Designing a nanobody against an Actinoplanes VOC domain-containing protein

The target, from Actinoplanes sp. TBRC 11911: MQILRTLVRIVVDSLDDSLPLFEDLTDTTGIRFPYREWQIGIAQDFLLVQIPAGTGPAWVIQALCVVDELSETLQTLTDGGAEILRGPTDVPSGRNIIARHSDGMVIEYLLPNADMAKLLQTAG

The starting nanobody: QVQLQESGGGLVQAGGSLRLSCAASGNIDSIYAMGWYRQAPGKEREFVAGINGDYTSYADSVKGRFTISRDNAKNTVYLQMNSLKPEDTAVYYCAAYSLLTFRSYWGQGTQVTVSS

Folding the sequences together gives this model.
């Protein structure tokens, strides 16, 4: 099991209002794209999510960790005393676990769908 | 490693149309989302349009005039620009976001000049 990437996940009201600060902080041009009903903005390791009003997430997720495997991830989380808030569950981007850690941090652990897992293997 | 090459820029009169193309090569299976950006002289680069599968999004300034599309068989993204205005004059950049590296990749840009 490896954490392939960690992104800081920030729910925002408007990408137009929020993304420029992170573009300035990272000195990058952020990339934007839609995902389902969401608008995603990414500057370096900051992942901003603009969600339609009244459809907010059940938890305030603070980080997204992309992993290459979920069974060992789940075992490691539970052995470490994390509370599993959701999952493993199928989502459009793959399969995820949402966990609350001992200090109260809520982190999403995402195994990308099978196509992404294959791509990660060939890049190795 | 993803390489992007824009083409289709040029000089056009206001009210005219252009179609930009962005061909992707390299590790193209890693590309999750693509988009178009532009930079006018003395200004910062700004978002124009994004595409992710069947989902598309547009900056307010171009909605109804520009259309982004993708041909997966050719690994090419297009920007159809209609009803062009002088304020659309800019270098247009293609960008891709990779789920393998979690990085964005950028083309070198193509100049679009709209004369009044």
């Amino acid at each position: 099991m490896q954490i392939l990437r960690t992104l800081v996940r920030i729910v925002v009201d408007s990408l137009d209002d929020s993304l420029p600060l992170f573009e300035d902080l990272t000195d990058t041009t952020g990339i934007r794209f839609p995902y389902r009903e969401w608008q995603i903005g990414i500057a370096q390791d900051f992942l901003l999510v603009q969600i339609p009003a009244g459809t907010g997430p059940a938890w305030v997720i603070q980080a997204l960790c992309v992993v290459d495997e979920l069974s060992e991830t789940l075992q490691t989380l539970t052995d470490g005393g994390a509370e599993i808030l959701r999952g493993p569950t199928d989502v459009p981007s793959g399969r995820n676990i949402i966990a609350r850690h001992s200090d109260g941090m809520v982190i999403e652990y995402l195994l990308p769908n099978a196509d992404m897992a294959k791509l990660l293997q060939t890049a190795g | 490693q993803v390489q992007l090459q824009e083409s289709g820029g040029g000089l056009v009169q206001a009210g005219g149309s252009l179609r930009l193309s962005c061909a992707a090569s390299g590790n193209i299976d890693s590309i999750y989302a693509m988009g178009w950006y532009r930079q006018a002289p003395g200004k910062e680069r700004e978002f124009v349009a994004g595409i992710n599968g069947d989902y598309t999004s547009y900056a307010d300034s171009v909605k109804g005039r520009f259309t982004i599309s993708r041909d997966n068989a050719k690994n090419t993204v297009y920007l159809q620009m209609n009803s062009l205005k002088p304020e659309d004059t800019a270098v247009y950049y293609c960008a891709a976001y990779s789920l393998l590296t979690f990085r964005s990749y950028w083309g070198q840009g193509t100049q679009v000049t709209v004369s009044s």

The site centres on a target strand running from Ile31 to Tyr35, together with nearby Arg5 and a helix carrying Leu119 and Leu120. Initially, the binder's CDR1, CDR2 and framework lie against that strand, while CDR3 also reaches Arg5 and the helix. Numbering is sequential along each chain and follows no antibody scheme.

Every structure and binding outcome here is computed, and none is measured. All mutations are in the binder. Each variant is built from and compared with the reference, the best design up to that point.

1. Q: Binder Tyr55 in CDR2 touches target Pro34 and Arg36, while Phe102 in CDR3 contacts target Arg5 and Val66 and hydrogen-bonds to Arg5 through its backbone. What do p.Tyr55Leu and p.Phe102Pro do? A: Computed binding goes up sharply, and this variant becomes the reference. Leu55 adds target Tyr35 to its contacts, and Pro102 meets target Gln44. Binder Tyr97 and the Leu99 backbone now hydrogen-bond to Arg5, and binder Arg103 is no longer near that like charge. Proline may reshape CDR3 favorably, though neither mutation is tested alone.

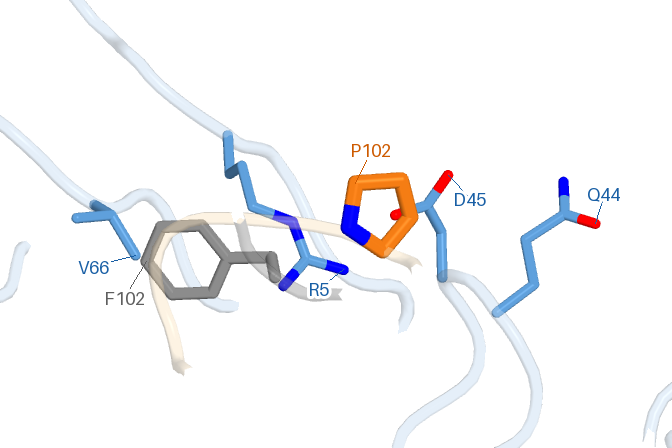
The site of p.Phe102Pro with target Arg5, Gln44 and Val66, showing the old side chain in gray, the new in orange and target residues in blue. In every panel, a dashed line is a polar contact in that particular model; the text follows the consensus of the predictions, so the two can differ.

2. Q: Gly50 in CDR2 grazes target Arg32 and Pro34, and Ser98 in CDR3 grazes target Arg5 and Met116. How do p.Gly50Asn and p.Ser98Ala fare? A: The variant is predicted to bind much worse and cannot be placed reliably on the target. Asparagine may crowd a spot suited to glycine, or the serine hydroxyl may support the loop.

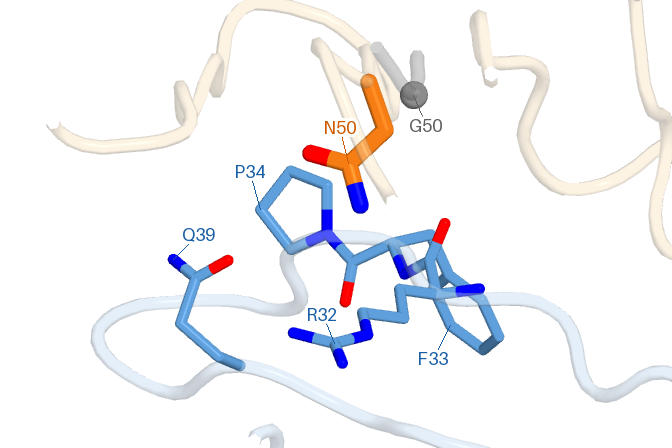
The mutation p.Gly50Asn beside target Arg32, Phe33, Pro34 and Gln39.

3. Q: Ser57 in CDR2 touches target Pro34 and hydrogen-bonds to target Gln39, while Ser104 in CDR3 rests on target Ile31. What follows from p.Ser57Leu and p.Ser104Asp? A: The predicted effect is strongly negative. Leu57 spreads across target Arg32, Phe33, Pro34 and Gln39 but cannot keep the hydrogen bond, and binder Pro102 leaves Gln44. Asp104 puts a charge against nonpolar Ile31, a plausible further cost.

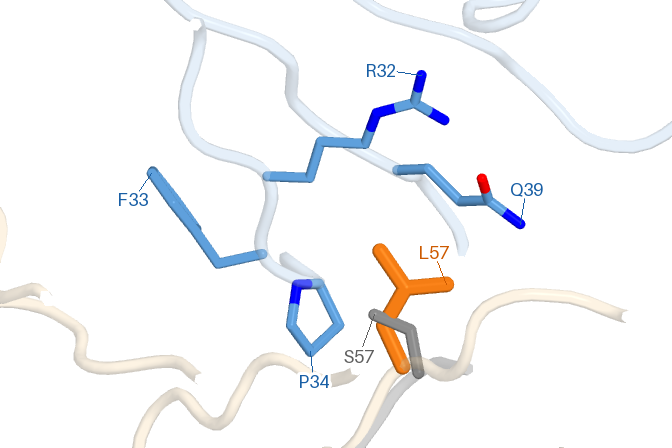
The mutation p.Ser57Leu among target Arg32, Phe33, Pro34 and Gln39.

4. Q: Tyr32 in CDR1 lies against target Phe33, Tyr35 and Ser93, and Ile51 in CDR2 only brushes target Pro34. What happens with p.Tyr32Thr and p.Ile51Phe? A: Computed binding drops steeply, leaving no trustworthy arrangement. Threonine probably covers less of the aromatic patch, and phenylalanine may disturb the base of CDR2.

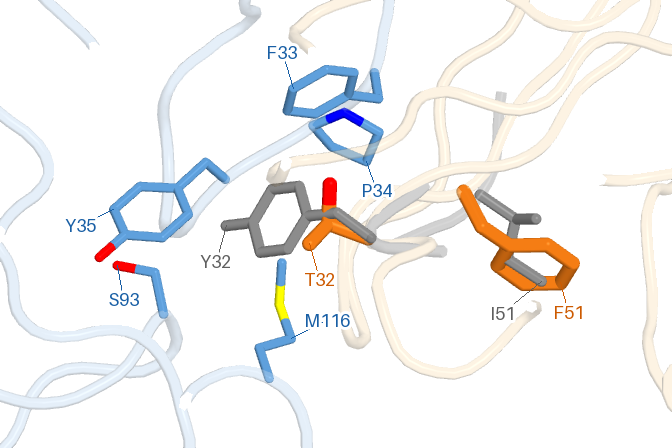
The mutations p.Tyr32Thr and p.Ile51Phe, overlaid on the reference pose, with target Phe33, Pro34 and Tyr35.

5. Q: Thr56 in CDR2 skims target Pro34. In CDR3, Tyr97 hydrogen-bonds to target Arg5 and contacts Ile31, Phe33 and Ile42, while Leu100 touches target Met116 and Leu120. What comes of p.Thr56Ile, p.Tyr97Arg and p.Leu100Tyr? A: They are expected to hurt badly, and the binder's position becomes uncertain. Arg97 is a likely contributor, bringing positive charge to a greasy patch beside Arg5.

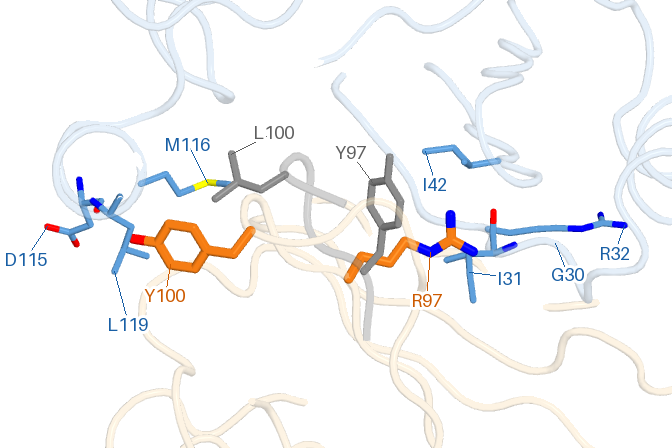
The mutations p.Leu100Tyr and p.Tyr97Arg, overlaid on the reference pose, with target Ile31, Ile42, Met116 and Leu119.

6. Q: With Ile51 at the edge of target Pro34, and Tyr97 linking target Arg5 to the nonpolar patch, what do p.Ile51Tyr and p.Tyr97Trp bring? A: The modelled interaction gets much weaker, with no dependable placement. Tryptophan is aromatic but larger and lacks the hydroxyl, so it may fit poorly. Tyr51 could also be responsible.

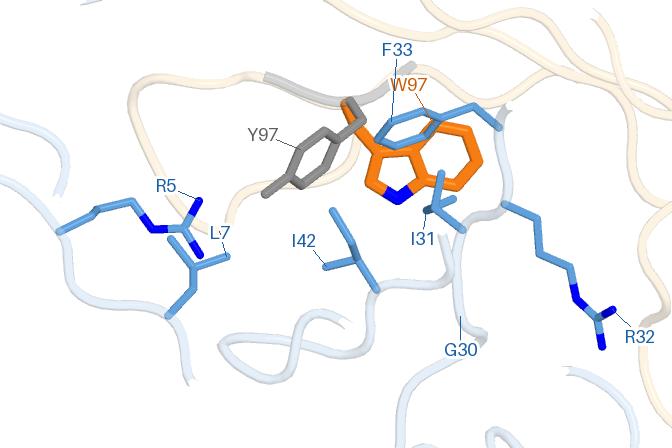
The mutation p.Tyr97Trp, overlaid on the reference pose, with target Arg5, Ile31, Phe33 and Ile42.

7. Q: Leu99 in CDR3 touches target Met116 and hydrogen-bonds to target Arg5 through its backbone, while Ile51 grazes target Pro34. How about p.Ile51Val with p.Leu99Asn? A: The predicted effect is heavily negative, and the complex is left unresolved. Asparagine could in principle keep the backbone bond, so lost nonpolar contact or altered loop shape seems a likelier cause.

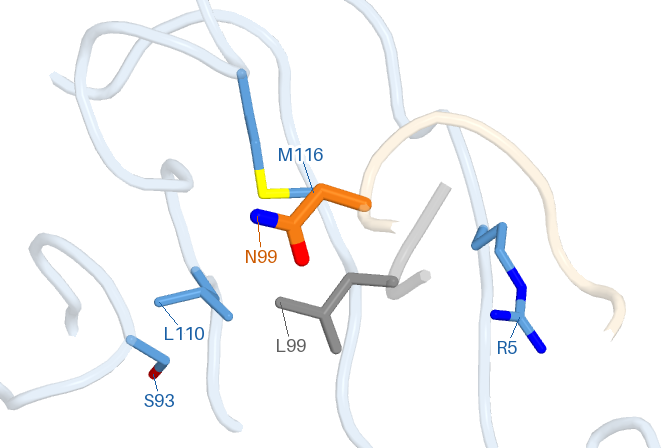
The mutation p.Leu99Asn, overlaid on the reference pose, with target Arg5, Leu110 and Met116.

8. Q: Leu55 contacts target Pro34, Tyr35 and Arg36, and the backbone of Thr101 in CDR3 hydrogen-bonds to target Arg5. What results from p.Leu55Tyr and p.Thr101Leu? A: Computed binding goes down. Both positions keep their partners. Binder Tyr32 loses target Tyr35, while binder Asn27 and Asp29 reach target Leu119 and Asp115, respectively. That pairing of aspartates may be unfavorable, but the contacts give no clear explanation.

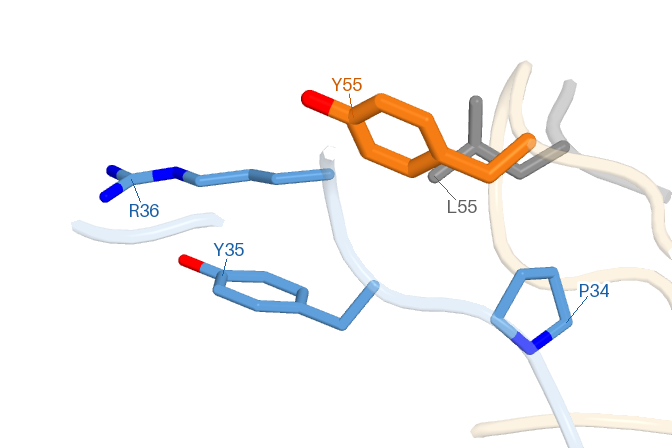
The mutation p.Leu55Tyr beside target Pro34, Tyr35 and Arg36.

9. Q: Leu100 sits against target Met116 and Leu120, and Thr101 bonds through its backbone to target Arg5. Where do p.Leu100Ile and p.Thr101Leu lead? A: This variant is predicted to bind far worse. Ile100 adds target Pro112 and Leu101 adds target Ala123, while binder Pro102 loses target Gln44. Leu101 is shared with the previous variant, which makes it a suspect without isolating it.

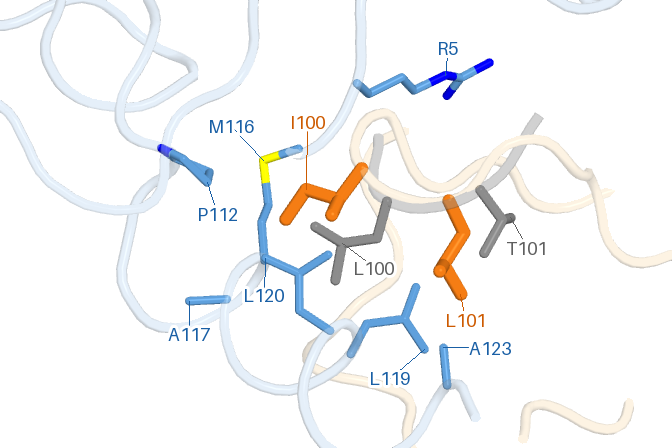
The mutations p.Leu100Ile and p.Thr101Leu with target Arg5, Pro112, Met116, Leu120 and Ala123.

10. Q: Tyr32 meets target Phe33, Tyr35 and Ser93, and Leu100 meets target Met116 and Leu120. What is the effect of p.Tyr32Phe and p.Leu100Val? A: Computed binding falls a long way, and no reliable pose emerges. Both changes are conservative, so the missing hydroxyl, valine's shorter reach, or both may matter.

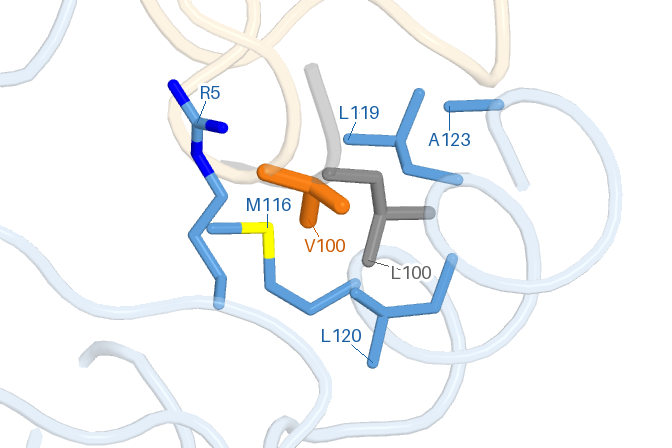
The mutation p.Leu100Val near target Met116, Leu119 and Leu120.

11. Q: Ile51 brushes target Pro34, Leu100 touches target Met116 and Leu120, and Pro102 rests on target Gln44. How do p.Ile51Val, p.Leu100Val and p.Pro102Glu fare? A: They are expected to hurt greatly, and the docking is uncertain. Losing proline may loosen CDR3, although each valine has already appeared in a poorly performing variant.

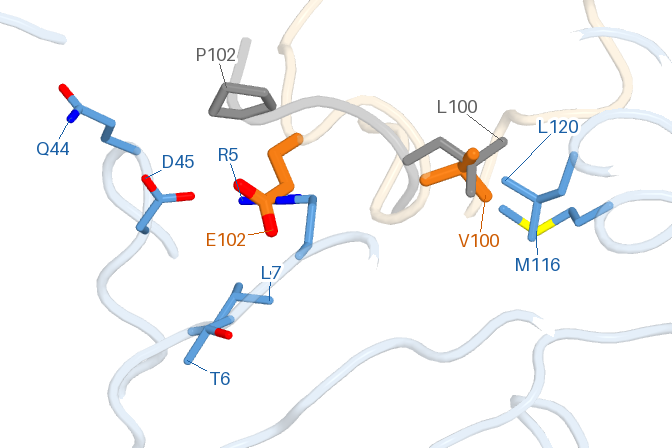
The mutations p.Pro102Glu and p.Leu100Val, overlaid on the reference pose, with target Arg5, Gln44, Met116 and Leu120.

12. Q: Tyr32 and Tyr97 both contact target Phe33, and Tyr97 also hydrogen-bonds to target Arg5. What do p.Tyr32Arg and p.Tyr97Asn do? A: The modelled interaction becomes far weaker, with no settled position. Replacing both rings with polar side chains probably leaves Phe33 poorly covered.

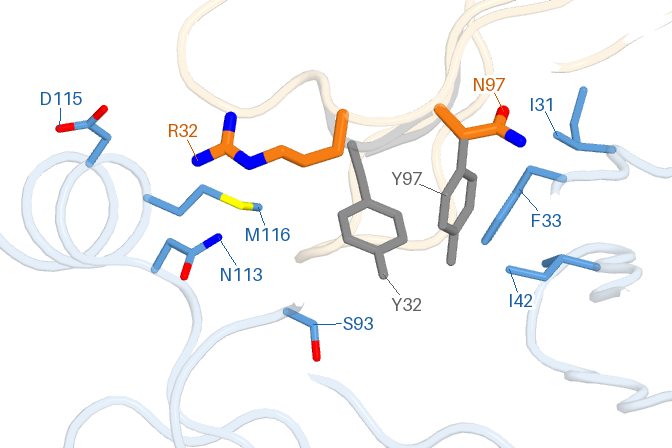
The mutations p.Tyr32Arg and p.Tyr97Asn, overlaid on the reference pose, with target Ile31, Phe33, Ile42 and Ser93.

13. Q: Asp29 in CDR1 lies near the like charge of target Asp115, and the Thr101 backbone bonds to target Arg5. What follows from p.Asp29Tyr and p.Thr101Lys? A: The predicted effect is positive, making this the reference. Tyr29 skims target Asp115 and Met116, and Lys101 keeps the backbone bond. Binder Leu100 moves from Met116 to target Leu4, binder Tyr32 gains Met116, and binder Ser104 eases away from target Ile31. Relieved repulsion may contribute, as may the shift in CDR3.

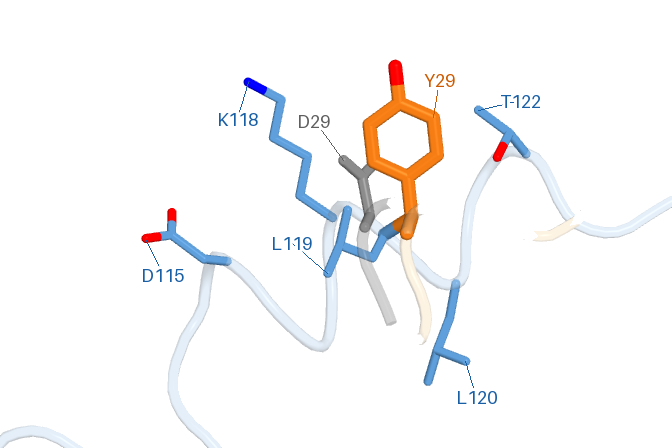
The mutation p.Asp29Tyr near target Asp115, Lys118 and Leu119.

14. Q: Tyr97 still contacts target Arg5, Ile31, Phe33 and Ile42, and Leu100 now touches target Leu4. What happens with p.Tyr97His and p.Leu100Thr? A: Computed binding goes down sharply, and the binder adopts a different pose. Thr100 stays on Leu4, but His97 sits against target Ala117 and Lys118. The smaller, more polar ring may be unable to anchor the original arrangement.

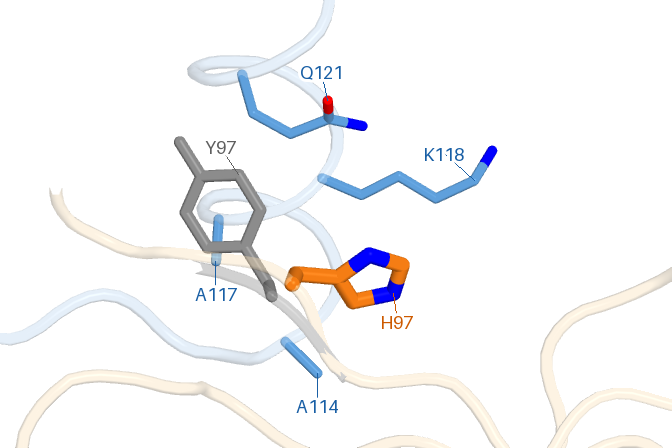
The mutation p.Tyr97His, with the old binder overlaid on the new pose, near target Ala117 and Lys118.

15. Q: In CDR1, Tyr29 grazes target Asp115 and Met116, and Ser30 grazes Met116, while Leu100 in CDR3 contacts target Leu4. What comes of p.Tyr29Asp, p.Ser30Asp and p.Leu100Ile? A: The variant is predicted to bind much worse and finds no convincing placement. Adjacent aspartates may bring too much negative charge near Asp115.

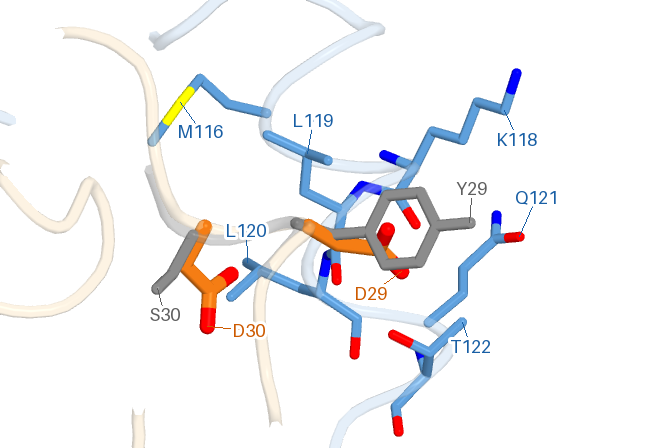
The mutations p.Tyr29Asp and p.Ser30Asp, overlaid on the reference pose, with target Met116, Lys118 and Leu119.

16. Q: Tyr29 skims target Asp115 and Met116, Leu100 touches target Leu4, and Ser104 just reaches target Ile31. What comes of p.Tyr29Asp, p.Leu100Ile and p.Ser104Ala? A: The modelled interaction gets stronger, and this variant becomes the reference. Ile100 contacts target Leu4 and Leu119, Ala104 settles against Ile31, and Asp29 brushes target Ala114 and Lys118. Binder Tyr32 loses Met116. The previous variant shares Asp29 and Ile100, so the contrast comes from keeping Ser30, adding Ala104, or both. Alanine's methyl group plausibly suits nonpolar Ile31.

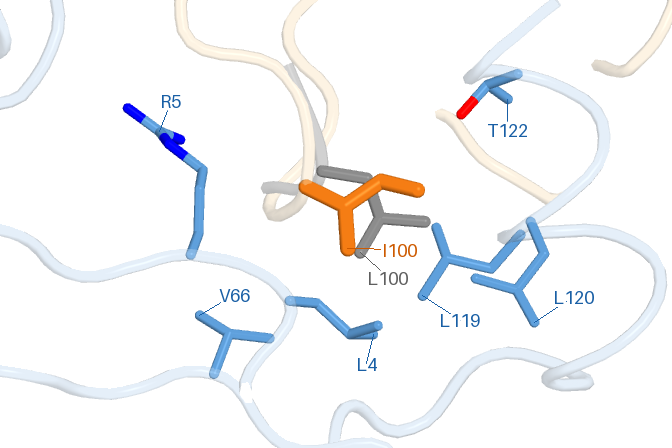
The mutation p.Leu100Ile among target Leu4, Arg5, Val66 and Leu119.

Variant 16 is the best overall, with a confidently modelled interface and far better predicted binding than the start. It carries p.Tyr55Leu, p.Leu100Ile, p.Thr101Lys, p.Phe102Pro and p.Ser104Ala.

Its sequence is: QVQLQESGGGLVQAGGSLRLSCAASGNIDSIYAMGWYRQAPGKEREFVAGINGDLTSYADSVKGRFTISRDNAKNTVYLQMNSLKPEDTAVYYCAAYSLIKPRAYWGQGTQVTVSS

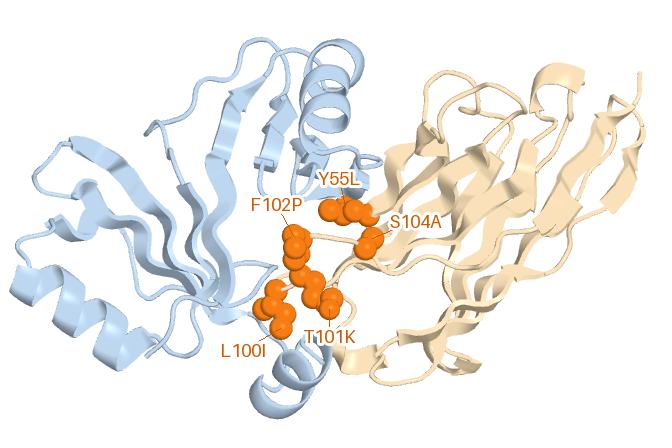
The final complex, with the target pale blue, the binder pale orange and side chains that differ from the start as orange spheres.

The predictions favor a binder that covers target Ile31, Phe33 and Ile42 while hydrogen-bonding to target Arg5. Binder Tyr97 does both, supported by Tyr32 on Phe33 and the backbones of Leu99 and Lys101 at Arg5. Along the target strand, binder Tyr37 and Asn52 bond to the backbone, Leu55 covers Pro34 through Arg36, and small, polar Ser57 bonds to Gln39. In CDR3, the favored combination has nonpolar Ile100 against target Leu4 and Leu119, rigid Pro102 beside Gln44, and small Ala104 on Ile31.

The predictions disfavor variants that replace binder Tyr32, Ile51 or Tyr97, enlarge Gly50 or Ser57, put leucine at 101, or put aspartate at 30 or 104. Since mutations always come in groups, these are cautions about combinations, and any single position may be more tolerant than it appears.